Interviewer: The target is the PpiC domain of the chaperone SurA from Hahella chejuensis. The site spans helices, strands and loops, and the binder is an antibody Fv.

Target: VEQSKVRHILVQQNELRDEIAAKKLIEEIYGKVQAGEDFAELAKAYSDDAVSAAAGGSLDWVNPGDMVPEFDQMMRETPVGAVSKPFQSTFGWHILQVQD

Starting design: VH: EVQLVQSGAEVKKPGASVKVSCKASGYTFTRYKMHWVRQAPGQGLEWIGGIMISEGFAYYRRKFQGRVTMTADTSTSTVYMELSSLRSEDTAVYYCARRPDGEYGSARGLEYWGQGTLVTVSS VL: DVQVTQSPSSLSASVGDRVTITCRSSQSLDDGYARSTISWYLHKPGKAPQLLIYDTSNRASGVPDRFSGSGSGTDFTLTISSLQPEDFATYYCLQISFLFPTFGQGTKVEIK

In silico complex, binder last:
């Protein structure tokens, strides 16, 4: 089985944050990662995915088909070690990093 | 052939702790999360928590938060679940379980199960 | 927390009957990155649970084609098209987001 080790940060849309605000925030977080800030600490601070946020954004090893199509596609397109550009799912905005 | 072999039955008094082990073989231990599920007599299956082995990170159902600790020893390919402050309602068979092998959306579920460990809590 | 409710809690049936069990979750929300799935298990006393159906409708290896799963949103169904003697057991659905599985309370299928 071909697996990917992945971490991510989710900024979801909710009653306090609409889609435009969510996009703006994930873009700010992406900028911080590109500027060298620690992805895991940013995940703990900002990610709305509470369980993975506590793990520094980690989803651990994932199998093909585990993720919704948008996430899976970005995961496949992102080189090992790289952080993806912001992308949207039905739940909000993400960045991900393929760690292996 | 994936195998999950659990430690033997335990009898405990209320207030004690129990630590159940689950030794894995037949696959790369760190590549898969491990889950723990229990069934009390006359009750349904109940998921307790899971552990990301490579991260050493465990996460638990809120009901068990504060009473359960899951750890892993990668040198022996063994996961441990410790449940403290035992009560009579914790009497159950405890199982470790792992997802299917599947290369694609075969995915999610719990395909491989340990044989179960009966924990009896009685005064 | 997501609540998962099966119906019926129990049923009596004869060999050859068509059996339908339903599973309803209180929410259809995924974690935003992982497919929410329903899987179905058969459980007999003294044995570990057996995976029957994963990803709503896919049979696990070695599971007979009389078992089928369907559903979407919050409502899911396991169907046994022609009940066999070995099918008398308790059946569980499991709603799993990537990190947070929740079992239904179970459906006991008994011989009539």
């Amino acid at each position: 089985v071909e697996q990917s080790k992945v971490r991510h940060i989710l900024v979801q849309q909710n009653e306090l944050r609409d889609e435009i605000a969510a996009k703006k925030l994930i873009e700010e977080i992406y900028g911080k990662v590109q500027a060298g800030e620690d992805f895991a600490e940013l995940a703990k601070a900002y990610s709305d995915d509470a369980v993975s946020a506590a793990a520094g954004g980690s989803l651990d090893w994932v199998n093909p088909g585990d993720m919704v199509p948008e996430f899976d596609q970005m995961m496949r397109e992102t080189p090992v070690g790289a952080v993806s550009k912001p992308f949207q799912s039905t739940f909000g905005w993400h960045i991900l990093q393929v760690q292996d | 052939e994936v195998q999950l072999v659990q430690s033997g039955a335990e009898v405990k008094k209320p207030g004690a702790s129990v630590k159940v082990s689950c030794k894995a073989s037949g696959y790369t231990f760190t590549r898969y999360k491990m889950h723990w599920v229990r069934q009390a007599p006359g009750q349904g299956l109940e998921w307790i928590g899971g552990i990301m082995i490579s991260e050493g990170f465990a996460y638990y159902r809120r009901k068990f938060q504060g009473r359960v600790t899951m750890t892993a020893d990668t040198s022996t390919s063994t996961v441990y679940m410790e449940l403290s402050s035992l009560r009579s309602e914790d009497t159950a068979v405890y199982y470790c379980a792992r997802r299917p092998d599947g290369e694609y959306g075969s995915a999610r579920g719990l395909e491989y199960w340990g044989q179960g460990t009966l924990v009896t809590v009685s005064s | 927390d997501v609540q998962v409710t099966q119906s019926p809690s129990s049923l009596s049936a004869s060999v050859g009957d068509r059996v339908t069990i339903t599973c309803r979750s209180s929410q259809s929300l995924d974690d935003g990155y992982a497919r929410s799935t329903i899987s179905w298990y058969l459980h007999k006393p003294g044995k570990a649970p057996q995976l029957l159906i994963y990803d709503t409708s896919n049979r696990a290896s070695g599971v007979p084609d009389r078992f089928s799963g369907s559903g979407s949103g919050t409502d899911f169904t396991l169907t046994i098209s022609s009940l066999q003697p070995e099918d008398f057991a308790t059946y569980y659905c499991l709603q799993i987001s990537f990190l947070f599985p929740t079992f239904g309370q179970g459906t006991k299928v008994e011989i009539k």

How should we read the results?

Designer: Every structure and outcome here is a computed prediction, not a measurement. H: and L: mark the antibody's heavy and light chains, target residues have no prefix, and numbering is sequential along each chain.

Interviewer: The first variant combines H:Y32V in CDR-H1 with L:D31Q in CDR-L1. The tyrosine grazes Q3 and N63, the aspartate F91. What happens?

Designer: It ranks higher and becomes the working design. The valine makes no lasting contact, and the glutamine still only grazes F91. Elsewhere, H:K33 gains a hydrogen bond to the W61 backbone and H:R99 loses its salt bridge to D66, but the contacts offer no clear explanation.

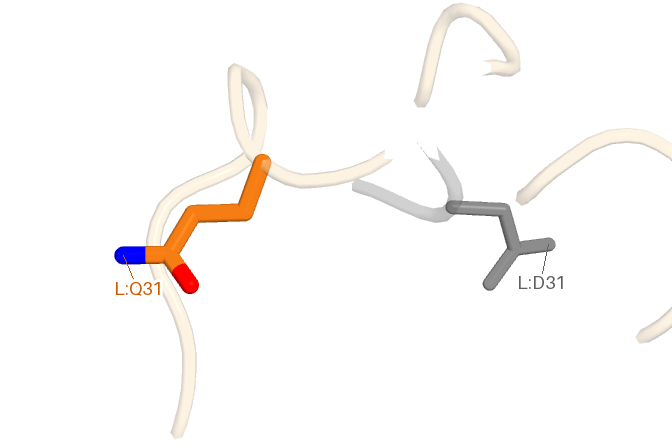
L:D31Q, with the old binder laid onto the new pose, shows the old side chain in gray and the new in orange; target residues, blue in close-ups, are too distant to draw. The close-ups each come from a single predicted structure, whose polar contacts are dashed; only those that persist from model to model count as bonds in the text.

Interviewer: In CDR-H2, H:F57 lies against the helical residues A54 and A55. What about H:F57W?

Designer: That ranks far lower. Tryptophan reaches the same alanines, but H:S54 and H:E55 lose backbone hydrogen bonds to D60. The larger ring may displace the loop.

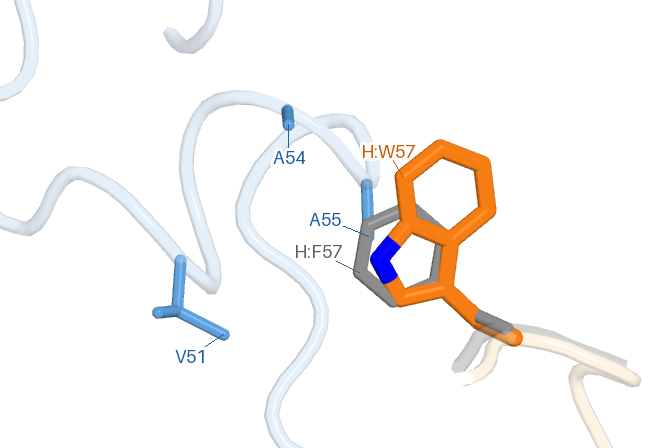
H:F57W is shown with V51, A54 and A55.

Interviewer: L:L99 in CDR-L3 touches V51. How does L:L99F fare?

Designer: It is predicted to be advantageous and is carried forward. Phenylalanine keeps V51 and adds S52 and L59, while H:M52 also reaches L59. The ring probably fills a largely nonpolar space between helix and strand.

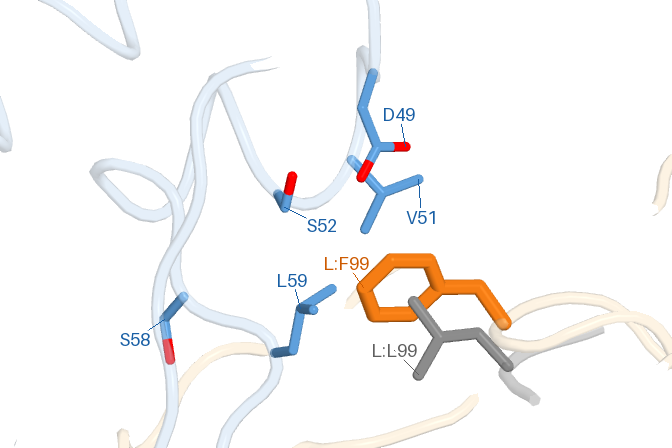
L:L99F is shown with D49, V51, S52, S58 and L59.

Interviewer: H:K33 in CDR-H1 hydrogen-bonds to the backbone of L59 and W61. And H:K33Y?

Designer: The mutation is predicted to be very damaging. Tyrosine loses those bonds and merely brushes D60. A flexible amine seems better suited to the strand's carbonyls than a rigid ring.

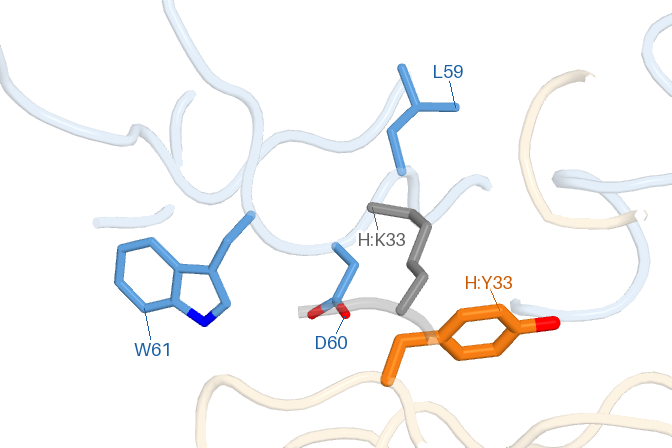
H:K33Y appears beside L59, D60 and W61.

Interviewer: L:F99Y adds a hydroxyl to the ring touching V51, S52 and L59. What follows?

Designer: A much lower rank. Tyrosine hydrogen-bonds to D49 and retains V51, but gives up S52 and L59. Satisfying the hydroxyl may pull the ring from its seat, so a new hydrogen bond need not be a gain.

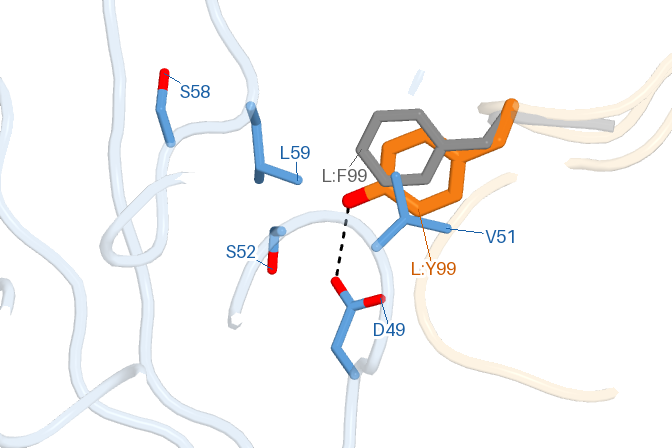
L:F99Y appears with D49, V51, S52, S58 and L59.

Interviewer: What if H:F57M replaces the ring resting on A54 and A55?

Designer: The variant ranks far lower and cannot be placed reliably, so there are no contacts to read. Together with tryptophan, it suggests that these small alanines favor a flat ring of modest size.

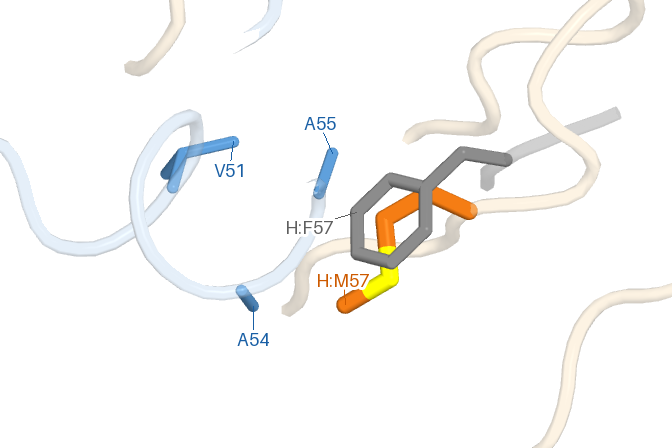
H:F57M is drawn with V51, A54 and A55.

Interviewer: And L:F99W, enlarging the ring against V51, S52 and L59?

Designer: It ranks lower. Those contacts persist, but H:K33 loses its bonds to the L59 and W61 backbone. The extra bulk may disturb the heavy chain's fit.

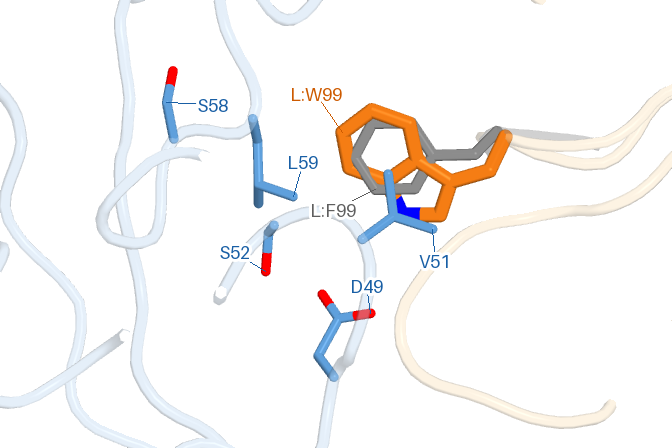
L:F99W is drawn with D49, V51, S52, S58 and L59.

Interviewer: Its neighbor L:F98 sits against L59, V62 and M67. What does L:F98M do?

Designer: It is predicted to be tolerated, with no real change in rank, so phenylalanine stays. Methionine keeps L59 and M67 but loses V62. Another sizable hydrophobic side chain apparently suffices.

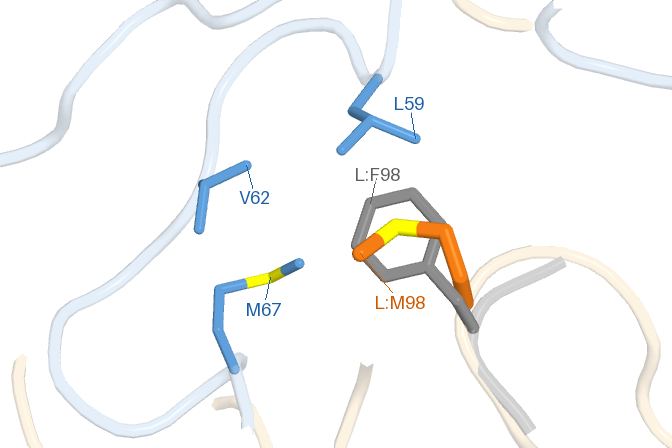
L:F98M is shown beside L59, V62 and M67.

Interviewer: In CDR-H3, H:D101 has only faint contact with Q3 and N63. How about H:D101T?

Designer: This ranks higher and joins the working design. Threonine's contacts are equally faint and don't explain the gain. Removing a negative charge near an acidic surface might help.

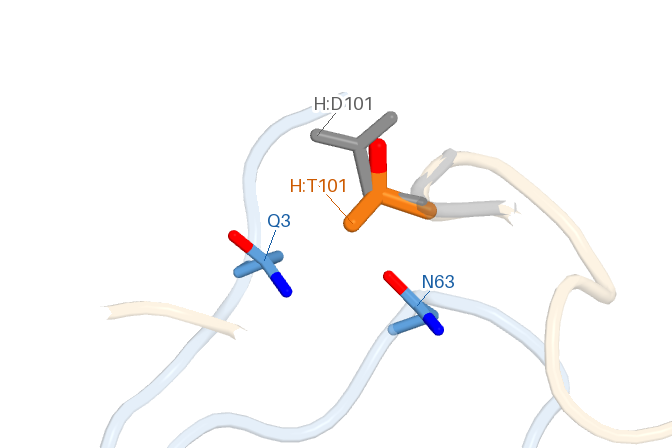
H:D101T appears with Q3 and N63.

Interviewer: Next, H:R31K comes with L:F98W. The CDR-H1 arginine touches Q3 and W61, its backbone bonding to Q3, while the phenylalanine covers L59, V62 and M67. The result?

Designer: The pair ranks about level and is not kept. Lysine preserves arginine's contacts, and tryptophan adds D66 and a hydrogen bond to the L59 backbone. Both look like conservative replacements, though opposing effects could cancel.

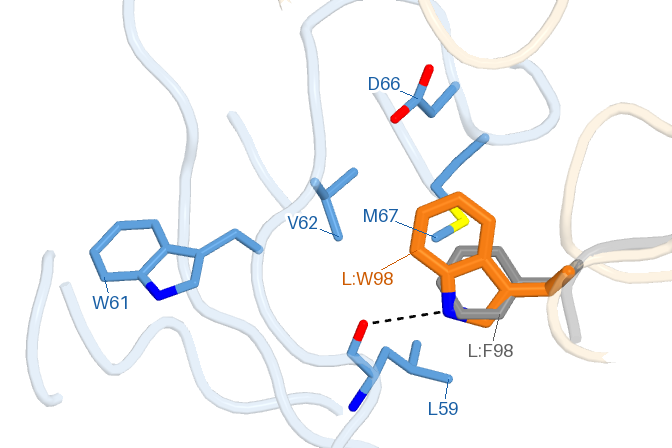
L:F98W is shown with L59, W61, V62, D66 and M67.

Interviewer: Consider H:G105K with L:Y33H. The CDR-H3 glycine skims N63 and D66. The CDR-L1 tyrosine nestles among H8, D49, L59, M67, F91 and H94, hydrogen-bonding to D49 and, backbone to backbone, to V68.

Designer: Together they are predicted to be severely damaging, and the binder's placement becomes uncertain. Histidine may be too small and polar for tyrosine's pocket, but lysine could also strain CDR-H3.

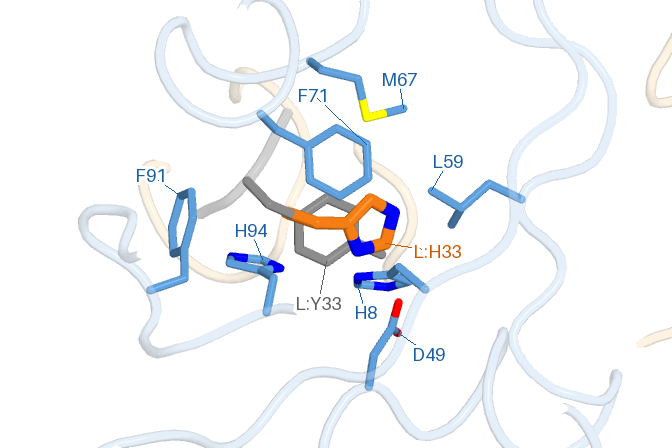
L:Y33H is drawn among H8, D49, L59, M67, F71, F91 and H94.

Interviewer: What about H:T101S, H:E103K and L:F99L? In CDR-H3 the threonine brushes Q3 and N63 and the glutamate P64, while the phenylalanine meets V51, S52 and L59.

Designer: That variant ranks lower. Serine behaves like threonine, lysine finds no stable partner, and leucine retains only V51. Losing the ring is the likely cause, given the earlier comparison of leucine and phenylalanine alone.

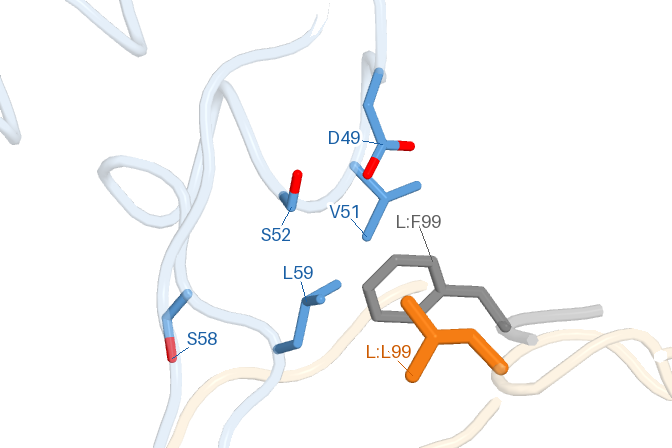
L:F99L is shown with D49, V51, S52, S58 and L59.

Interviewer: Now take H:T30F, H:Y59L and L:F99D. The CDR-H1 threonine grazes W61, the CDR-H2 tyrosine leans on V51, and the phenylalanine again covers V51, S52 and L59.

Designer: The combination ranks far lower, with no trustworthy model of the complex. Putting a charge against nonpolar residues and near D49 is plausibly costly, but the mutations cannot be judged separately.

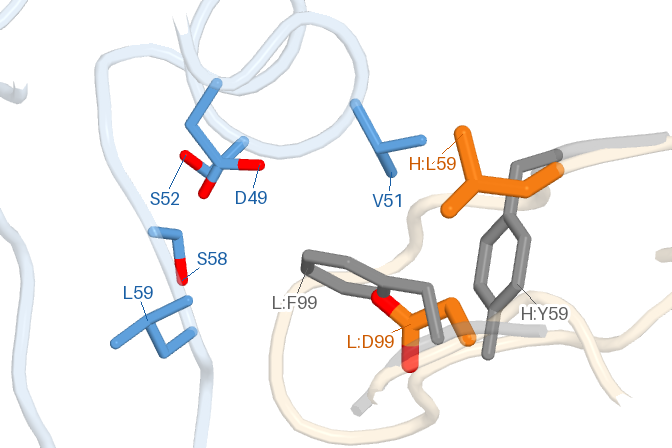
L:F99D and H:Y59L, with the variant laid onto the earlier design's pose, appear with D49, V51, S52, S58 and L59.

Interviewer: L:S97 in CDR-L3 has no consistent target contact. How does L:S97N compare?

Designer: The rank is essentially unchanged, and serine stays. Asparagine doesn't engage the target either, which probably explains the tolerance.

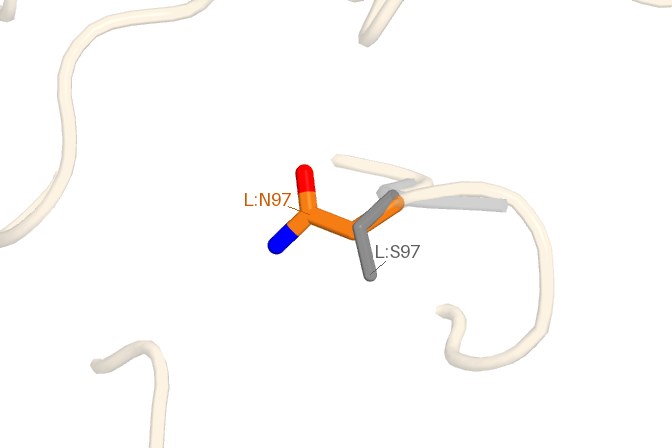
L:S97N is shown with no target residue near enough to draw.

Interviewer: Then H:K33R, H:Y104P and H:S106G. The lysine bonds to the L59 and W61 backbone. In CDR-H3, the tyrosine touches G65 and shares a backbone bond with P64, and the serine hydrogen-bonds to D66.

Designer: The set is predicted to be tolerated, ranking about the same, and is not adopted. Arginine only skims D60 and proline disengages, but glycine takes over the P64 backbone bond and H:R99 regains its D66 salt bridge. These gains may offset the losses.

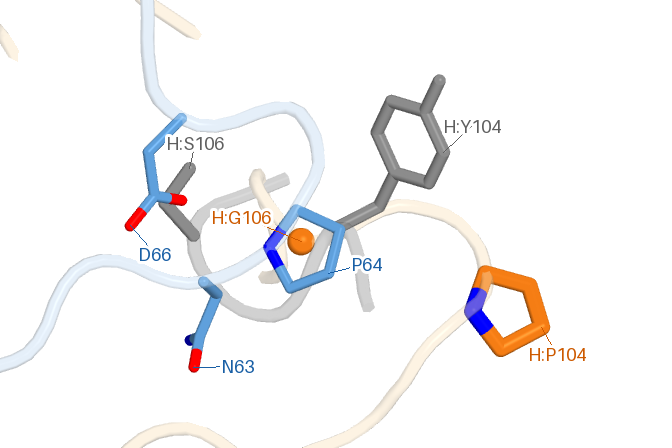
H:S106G and H:Y104P, with the old binder laid onto the new pose, appear with N63, P64 and D66.

Interviewer: What about H:V32Y, H:P100S and L:S97N? Of the old residues, only the CDR-H3 proline reaches the target, lightly, at N63.

Designer: This ranks higher and becomes the working design. The restored tyrosine rests on N63, while the serine and asparagine make no lasting contact. H:R31 gains a hydrogen bond to Q3 and L:R35 settles against D66 and M67, though H:Y104 lets go of P64 and G65. L:S97N alone was neutral, so the heavy-chain mutations may be reshaping the loops, but neither is isolated.

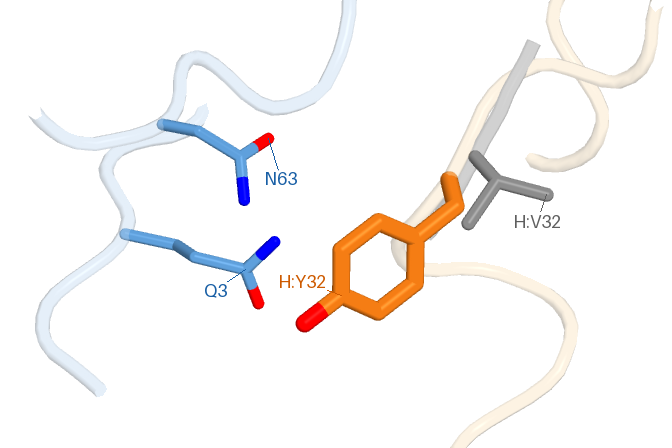
H:V32Y is drawn with Q3 and N63.

Interviewer: Which design is best overall?

Designer: That one. It ranks far higher than the start and has a confidently predicted interface. It carries H:P100S, H:D101T, L:D31Q, L:S97N and L:L99F, with H:Y32 back in place.

Final design: VH: EVQLVQSGAEVKKPGASVKVSCKASGYTFTRYKMHWVRQAPGQGLEWIGGIMISEGFAYYRRKFQGRVTMTADTSTSTVYMELSSLRSEDTAVYYCARRSTGEYGSARGLEYWGQGTLVTVSS VL: DVQVTQSPSSLSASVGDRVTITCRSSQSLDQGYARSTISWYLHKPGKAPQLLIYDTSNRASGVPDRFSGSGSGTDFTLTISSLQPEDFATYYCLQINFFFPTFGQGTKVEIK

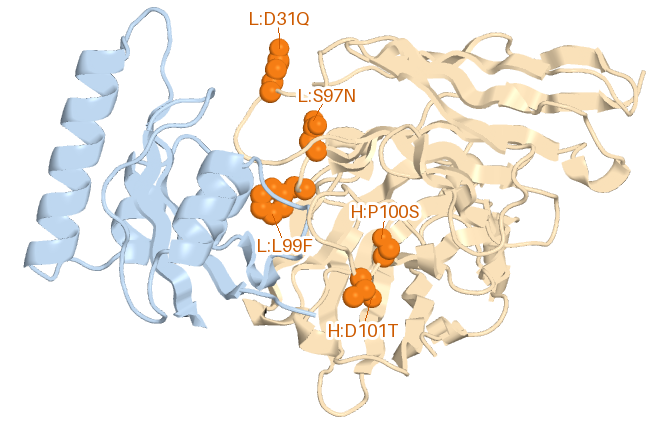
The whole final complex shows the target in pale blue, the binder in pale orange and side chains that differ from the start as orange spheres.

Interviewer: So what does this target want from a binder?

Designer: The predictions favor closely fitted aromatics: phenylalanine at L:99 against V51, S52 and L59, and at H:57 over A54 and A55. Every alternative at these positions ranks lower. L:Y33 fills the pocket by H8, D49 and H94 and looks worth preserving, although it is never changed alone. L:98 is more forgiving, accepting other large hydrophobic side chains against L59 and M67.

Around that core, the models favor polar contacts: H:K33 to the L59 backbone, H:R31 to Q3, H:S54 and H:E55 to K5, and H:R108 to D66. At H:101 they prefer threonine to aspartate. They argue against tyrosine at H:33, a larger ring or flexible chain at H:57, and extra bulk, a hydroxyl or probably a charge at L:99.